# Fitting a helical minibinder to the strands of a UPF0235 protein

The site on UPF0235 protein DRI61_01415, from Chloroflexota, posed a mixed chemical problem. Its strands offered small and branched hydrophobic side chains, while the adjoining loops exposed charges and backbone groups that needed polar partners. A helix uses most of its own backbone hydrogen bonds internally, so a helical binder had to meet both demands largely through side chains.

Target sequence: MKKIKFHITKAERGAAFTVVVIPRAKRNEIVGRYGDAIKVKIAAPPEKGKANKELISFLSEKLGVEKSRLEIVAGATSRSKVVSVIGMSPQEVEERLLS

Starting binder, 89 residues in three helices: SEKEKIDTQIFNVYVAIRSIYNMPPKEMFESFEEAKERIERLIKNIKKNAVTEKQRREAKQLEKDLKELKKFVKEVKEEEEEEEEEENQ

Computed backbone of the complex, before any changes:
Amino acid sequence: MKKIKFHITKAERGAAFTVVVIPRAKRNEIVGRYGDAIKVKIAAPPEKGKANKELISFLSEKLGVEKSRLEIVAGATSRSKVVSVIGMSPQEVEERLLS
Amino acid sequence: SEKEKIDTQIFNVYVAIRSIYNMPPKEMFESFEEAKERIERLIKNIKKNAVTEKQRREAKQLEKDLKELKKFVKEVKEEEEEEEEEENQ
């Protein structure tokens, strides 16, 4: 079995989480946990730029952080997106999005 | 503030690389193709603008991690093609 090992900077500065986006919803809504991801309905067209902007705005509001602390770091053109947030622990993210 | 900007870039590259490693194959291939040029550009920018020795070491490690990710994605892709050939008969 071949295993790749690499050194990556520890995530001391924040958290990252995966969201699965359902576009063209009637309202922005956190549906709940979906595997290792969070399923989110977004009230915007699936066109790449519009749903992404609305997702960041919605997460900014839910997490209580400025948009500048959020970024889609992978999967920007996919329904499954990885979002980073600076200055918030994974536990804080889970509490604010899933409670 | 300049140190914080570079630290944020390091974190975002780190997260992107680690996340791609953990994706199922189809999603992994798509996300890697989408992100690889951006990640390369970000690593070059980090190397150019690093203000601490720690940031310089982290940038060099990210560069190595990306090379390893490229190799890993290629290997997973080859394994998927072999499995499809076996299933098609």

All structures and binding outcomes here were computed, not measured. Each round edited the baseline, meaning the best design up to that point. At the start, the binder's first helix laid Phe11, Val15 and Ala16 against the target's strands, with the other helices adding flanking contacts.

## Round 1: D7N+I10N+E34K+E58G

D7N+I10N+E34K+E58G scored below the starting design and was dropped. No reliable bound arrangement emerged. Binder Glu34 had hydrogen bonded to the backbone of target Gly75, Ala76 and Thr77, and Glu58 had formed a salt bridge with target Arg13, whereas Asp7 and Ile10 had contributed little. Losing the two glutamates was a plausible cause, although glycine could also have loosened the third helix.

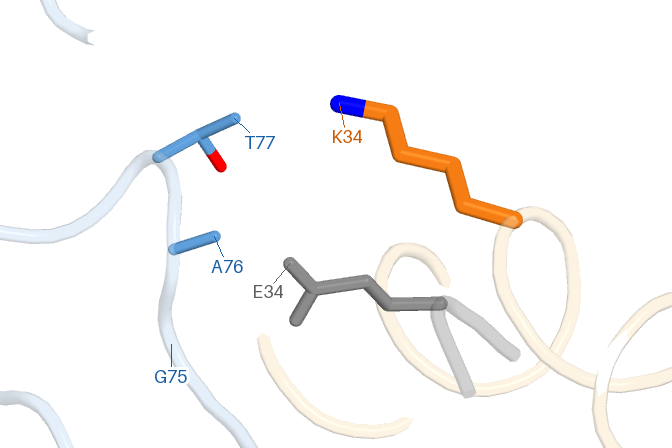
E34K beside target Gly75, Ala76 and Thr77, with the old side chain gray, the new one orange and target residues blue. These views use one predicted model apiece and draw its polar contacts as dashes; the text goes by what most predictions agree on, which may be fewer bonds.

## Round 2: K54L+F72Y

With K54L+F72Y, the design became a better predicted binder and took over as the baseline. Binder Lys54 had sat near target Arg13, so a neutral leucine may have relieved repulsion between positive charges. Neither new side chain held a consistent target contact, and binder Glu34 lost its bond to target Ala76.

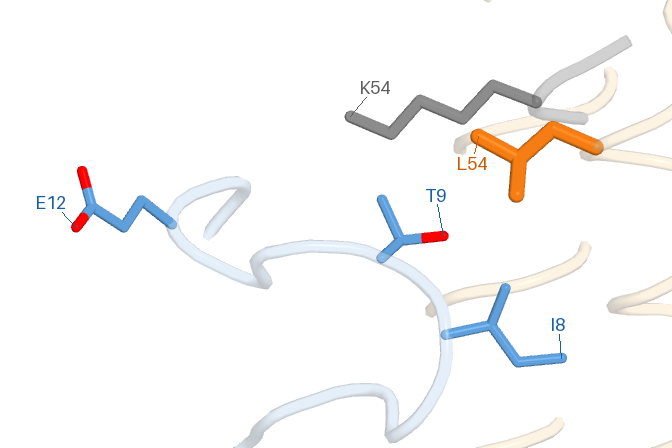
K54L with target Ile8, Thr9 and Glu12.

## Round 3: V15Y+E34Q

V15Y+E34Q underperformed in silico by a wide margin and was discarded. The complex could not be placed with confidence. Binder Val15 had rested on target Ala16 and Val73, where a tyrosine ring may have been too large. Glu34 by then only grazed the target's Gly75 to Thr77 loop, but its replacement could not be cleared of blame.

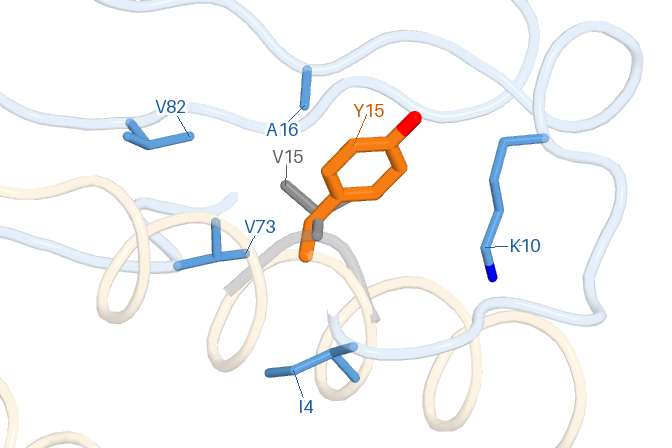
V15Y with target Ala16, Val73 and Val82.

## Round 4: Y21F+E78K

Y21F+E78K scored level with the baseline, which was retained. Neither binder position engaged the target consistently before or after, which probably explained why removing a hydroxyl and reversing a charge mattered so little.

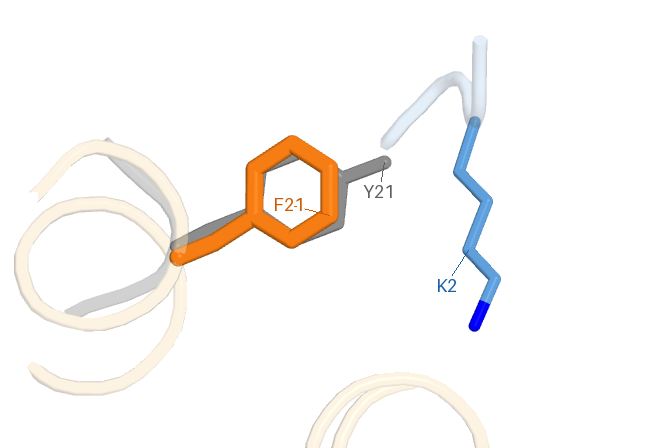
Y21F with target Lys2.

## Round 5: E34F+R38I+E58D

E34F+R38I+E58D was expected to reduce affinity sharply and was rejected. The prediction gave no dependable complex. Binder Arg38 had hydrogen bonded to the backbone of target Val73, which an isoleucine side chain cannot do, and the shorter Asp58 may have fallen short of Glu58's partner, target Thr9. Phenylalanine also replaced a carboxylate beside the target's Gly75 to Thr77 loop. The three effects could not be separated.

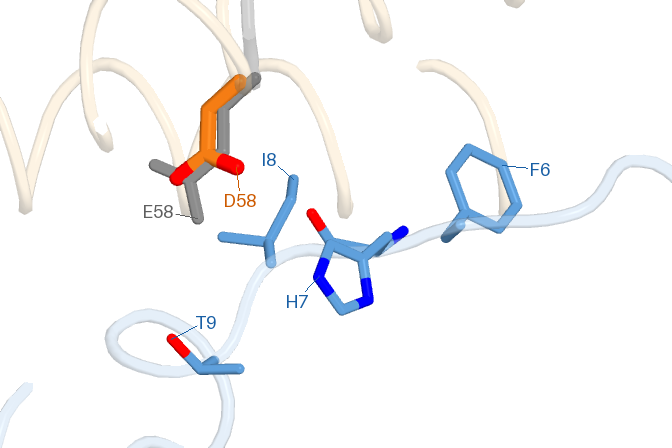
E58D with target Phe6, His7, Ile8 and Thr9.

## Round 6: Y14S+R18N

Y14S+R18N outperformed the baseline in silico and replaced it. Binder Tyr14 had leaned on target Phe6, while Ser14 instead hydrogen bonded to the backbone of target His7. Asn18 brushed target Phe6 and His7, where Arg18 had found no regular partner. Shorter polar side chains may have let this stretch of target backbone approach the helix.

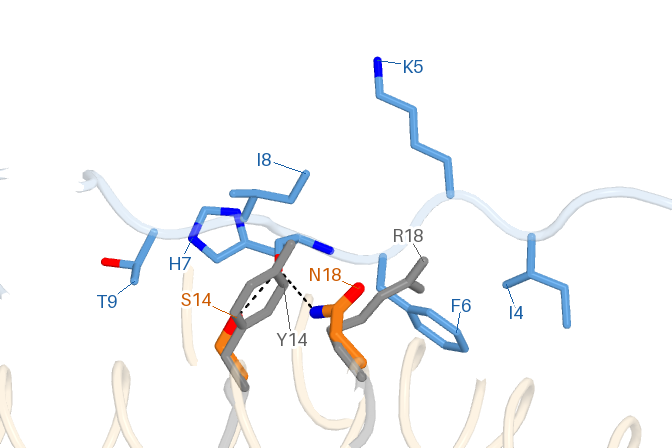
Y14S+R18N with target Phe6, His7, Ile8 and Thr9.

## Round 7: N22Q+P24E+S31N

N22Q+P24E+S31N gave a poorer predicted binder, leaving the baseline unchanged. Binder Asn31 bonded to the backbone of target Gly75, which Ser31 had only skimmed, and Gln22 just reached target Ile4. Position 24 stayed out of steady contact. The binder shifted on the target, but the individual contacts did not explain the decline.

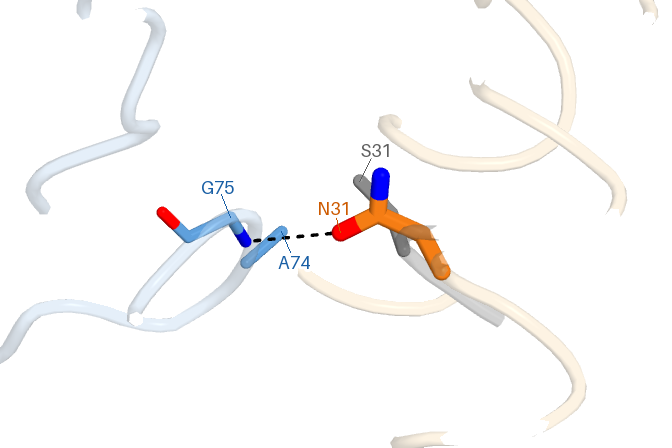
S31N with target Ala74 and Gly75.

## Round 8: A16E+E34Q+R38K+L69Q

A16E+E34Q+R38K+L69Q scored far below the baseline and was set aside. No credible binding arrangement remained. Binder Ala16 had contacted target Val73, and Leu69 target Phe6, so the edits put polar groups at two hydrophobic contacts. Burying Glu16 could have been especially costly. Arg38's backbone bond to target Val73 and Glu34's light loop contacts were also at stake, leaving the cause uncertain.

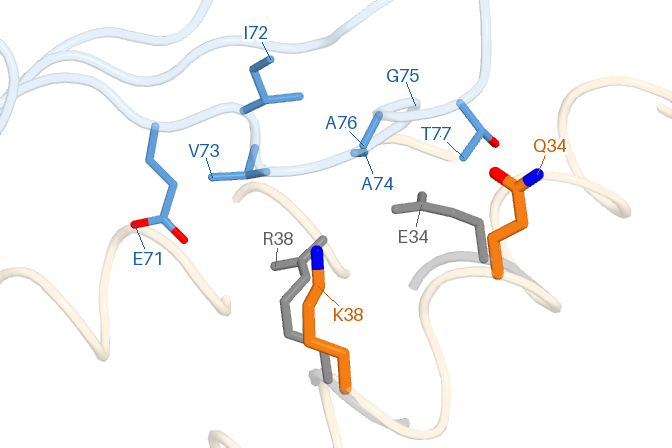
E34Q+R38K, laid onto the earlier design's pose, with target Glu71 through Thr77.

## Round 9: S19A+Y21A

S19A+Y21A was expected to enhance affinity and became the baseline. Binder Ala19 kept serine's contact with target Val82, a nonpolar partner that may have suited it better. Tyr21 had by then been touching target Ile4 and Phe6 and bonding to the Ile4 backbone; Ala21 kept only Phe6.

Elsewhere, binder Asn18 and Tyr72 gained backbone bonds to target Phe6 and Lys2, respectively, although Val15 lost target Val73. Removing the ring may have allowed the target's N-terminal segment to settle differently.

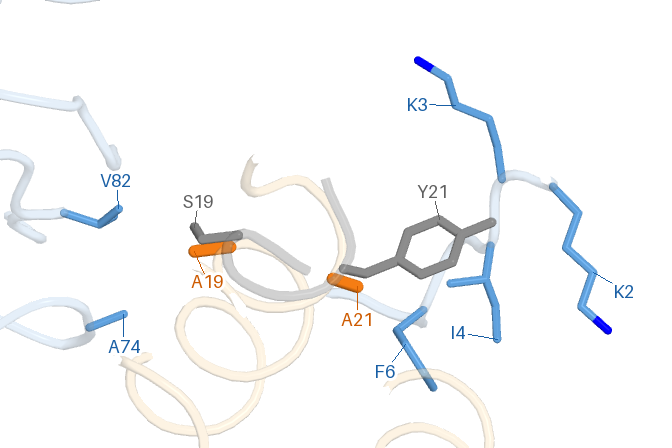
S19A+Y21A with target Ile4, Phe6 and Val82.

## Round 10: N22Q+E30K+S31N

N22Q+E30K+S31N scored above the baseline and was carried forward. Binder Gln22 and Asn31 turned glancing contacts into hydrogen bonds with the backbone of target Ile4 and Gly75, respectively. Lys30 bonded to target Thr77, where Glu30 had lacked a partner, and the backbone of binder Met23 engaged target Lys3.

The same two amides had appeared in round 7 with the opposite outcome. Both the third edit and the baseline differed, so their value apparently depended on context.

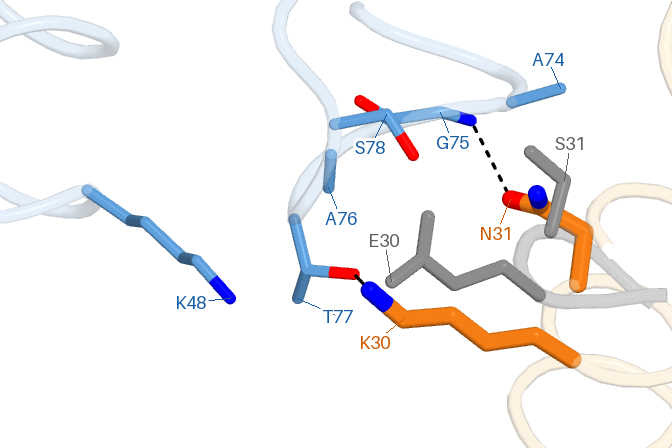
E30K+S31N with target Gly75, Ala76, Thr77 and Ser78.

## Round 11: D7Q+A21Y+L69M

D7Q+A21Y+L69M underperformed in silico and was not kept. Binder Gln7 traded aspartate's like-charge encounter with target Glu12 for a bond to target Thr9, and Met69 preserved the contact with target Phe6. Restored Tyr21 bonded to the backbone of target Lys2 and Ile4. However, binder Ser14 and Gln22 lost their backbone bonds to target Thr9 and Ile4, suggesting that the new contacts came at their neighbours' expense.

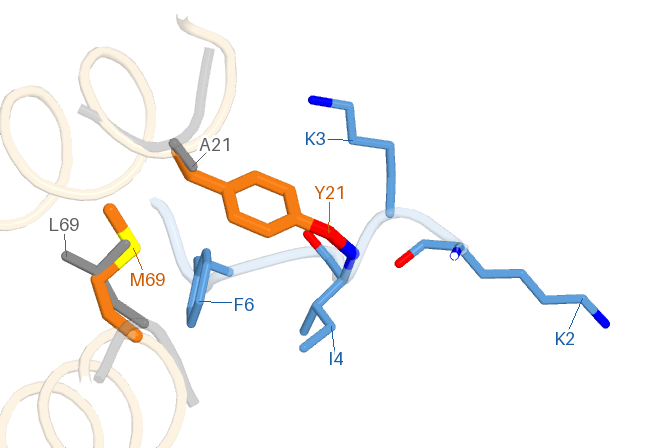
A21Y+L69M with target Lys2, Lys3, Ile4 and Phe6.

## Round 12: A16F+N31Y+L69V

A16F+N31Y+L69V was a much poorer predicted binder, and the baseline stood. Binder Phe16 lay against target Ala74 instead of alanine's partner, Val73. Tyr31 exchanged the backbone bond to target Gly75 for one to Ser80, while Val69 still met target Phe6. Two large rings may have crowded a surface that smaller residues had fitted.

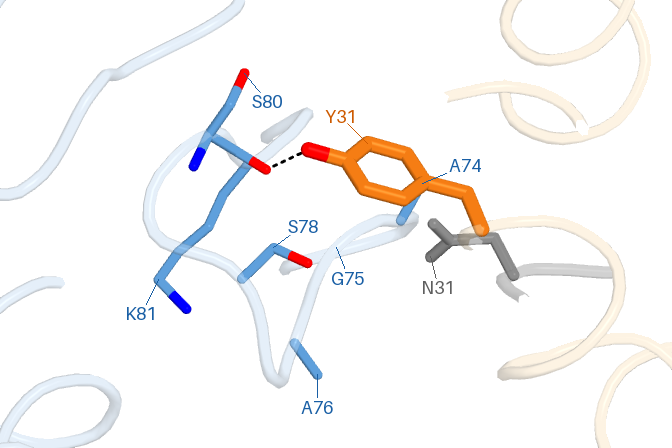
N31Y with target Gly75, Ser78 and Ser80.

## Round 13: F11Y+N12D

F11Y+N12D left predicted affinity about the same and was not adopted. Binder Tyr11 retained much of phenylalanine's packing, including target Ile8 and Ile86, and added backbone bonds to target Gly14 and Ala15. Asp12 kept asparagine's bond to target Ser84 but replaced the one to Glu71 with a like-charge approach. A gain and a penalty may have cancelled, though neither edit was tested alone.

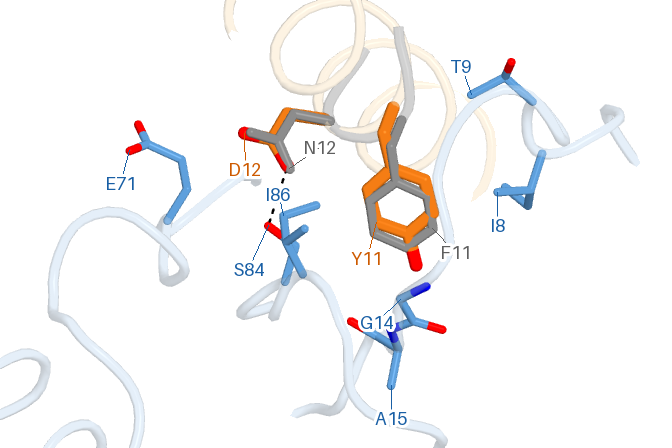
F11Y+N12D with target Gly14, Ala15, Glu71, Ser84 and Ile86.

## Round 14: D7A+L69A

D7A+L69A performed on a par with the baseline in silico, so nothing was carried forward. Binder Ala7 removed a negative charge near target Glu12, along with most of the packing there. Ala69 still touched target Phe6, suggesting that leucine's full bulk was dispensable, unless charge relief masked its loss.

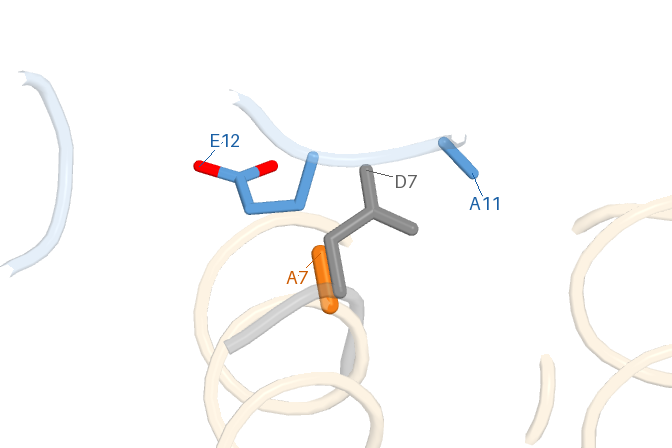
D7A with target Ala11 and Glu12.

## Round 15: I17E+A19L+L69Y

I17E+A19L+L69Y scored well below the baseline and was abandoned. Binder Glu17 largely lost isoleucine's contact with target Phe6, although Tyr69 still met that ring. Leu19 spread from target Val82 onto Ala16 and Phe17, while binder Phe11 lost target Ile8, Glu12 and Ser84. The bulkier leucine may have propped the helix away, and glutamate was probably a poor partner for an aromatic face.

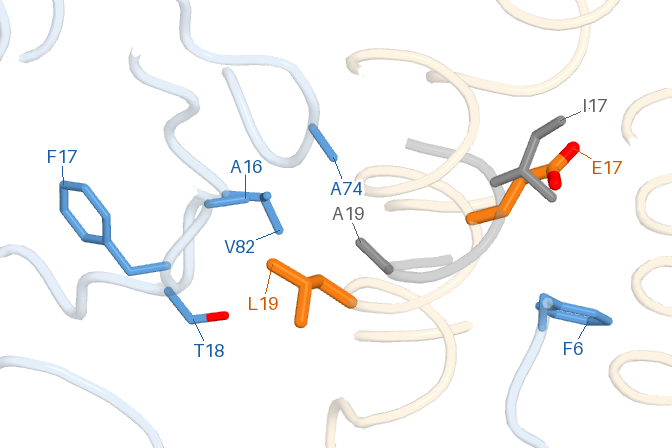
I17E+A19L with target Phe6, Ala16, Phe17 and Val82.

## Round 16: F11D+E27L

For F11D+E27L, predicted affinity fell steeply, and the variant was rejected. It yielded no trustworthy complex. Binder Phe11 had filled a broad site including target Ile8, Gly14, Ala15 and Ile86, whereas Glu27 had held no lasting contact. The likelier cause was therefore Asp11, which removed the ring and brought a negative charge near target Glu12.

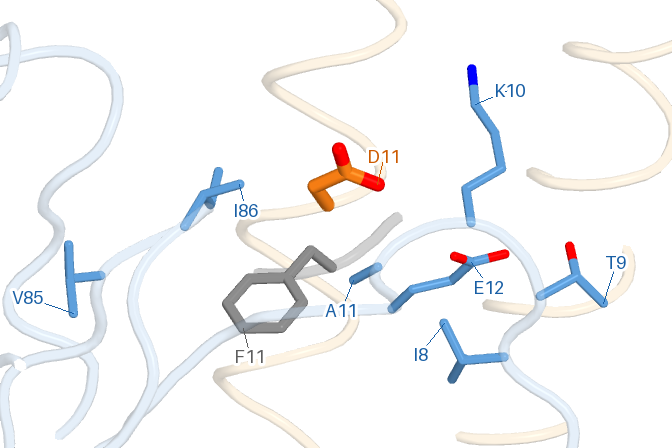
F11D with target Ile8, Thr9, Glu12 and Ile86.

## Round 17: A16M+L69I+V76L+E79D

A16M+L69I+V76L+E79D underperformed badly in silico and was discarded. Binder Met16 and Ile69 kept their respective partners, target Val73 and Phe6, but Leu76 and Asp79 gave up most or all of the earlier packing on target Met1. Binder Phe11 also lost target Ile8. Crowding at position 16 would fit rounds 8 and 12, although the weakened Met1 contacts offered another explanation.

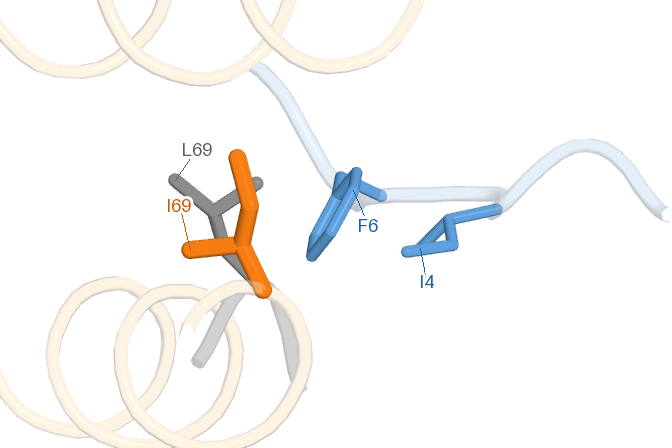
L69I with target Ile4 and Phe6.

## Round 18: P24E+A35T+R38K+E68I

P24E+A35T+R38K+E68I produced a better predicted binder and became the baseline. Binder Lys38 formed a salt bridge with target Glu71, which Arg38 had only grazed. Ile68 replaced glutamate against target Phe6, giving the ring a nonpolar neighbour. Glu24, like proline before it, scarcely touched target Lys3, and Thr35 newly brushed target Val73. The salt bridge and hydrophobic match were plausible contributors, and the result showed that P24E and R38K, both in earlier unsuccessful sets, could be accommodated.

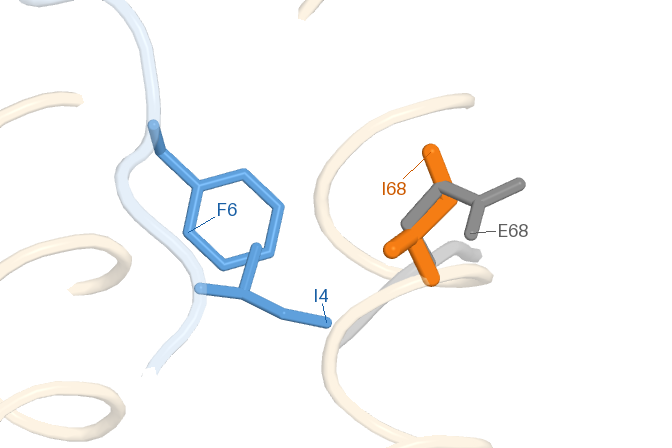
E68I with target Ile4 and Phe6.

## The design combining rounds 2, 6, 9, 10 and 18

The round 18 design was the best overall, scoring far above the start with a confidently predicted interface.

Final binder: SEKEKIDTQIFNVSVAINAIAQMEPKEMFKNFEETKEKIERLIKNIKKNAVTELQRREAKQLEKDLKILKKYVKEVKEEEEEEEEEENQ

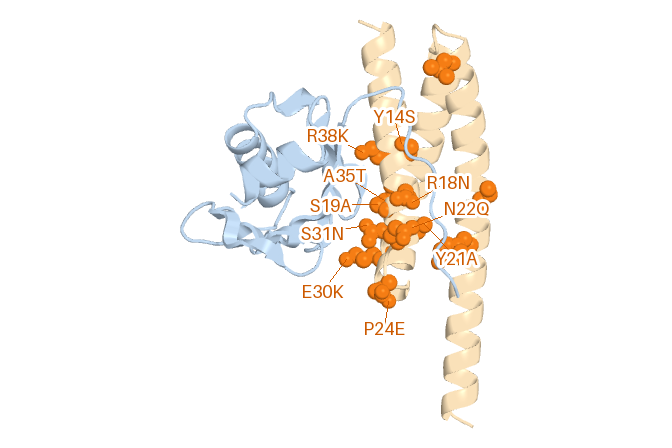
The whole final complex, with the target pale blue, the binder pale orange and side chains that differ from the start as orange spheres.

## What the predictions favored at this site

The first helix carried the core of the interface. The predictions favored an aromatic residue at binder position 11, between target Ile8 and Ile86, and compact nonpolar residues at 15, 16 and 19 against target Ala16, Val73 and Val82. Around target Phe6, they favored hydrophobic neighbours: binder Ile17, Ala21, Ile68 and Leu69, with some latitude in size at 69. Binder Tyr72, Glu75 and Glu79 covered target Met1.

At the edges, the predictions favored neutral polar side chains able to reach target backbone. Binder Ser14, Asn18, Gln22 and Asn31 bonded to target Thr9, Phe6, Ile4 and Gly75, respectively. Binder Asn12 met target Ser84, Lys38 paired with target Glu71, and Glu34 and Glu58 bonded to target Thr77 and Thr9.

The changes to avoid were extra bulk at binder positions 15, 16 and 19, acidic residues at 11, 16 and 17, and probably lysine at 54. Every variant replacing Glu34 also lost a reliable pose. Because all edits came in groups, these preferences remained inferences, and added contacts alone did not guarantee a better predicted binder.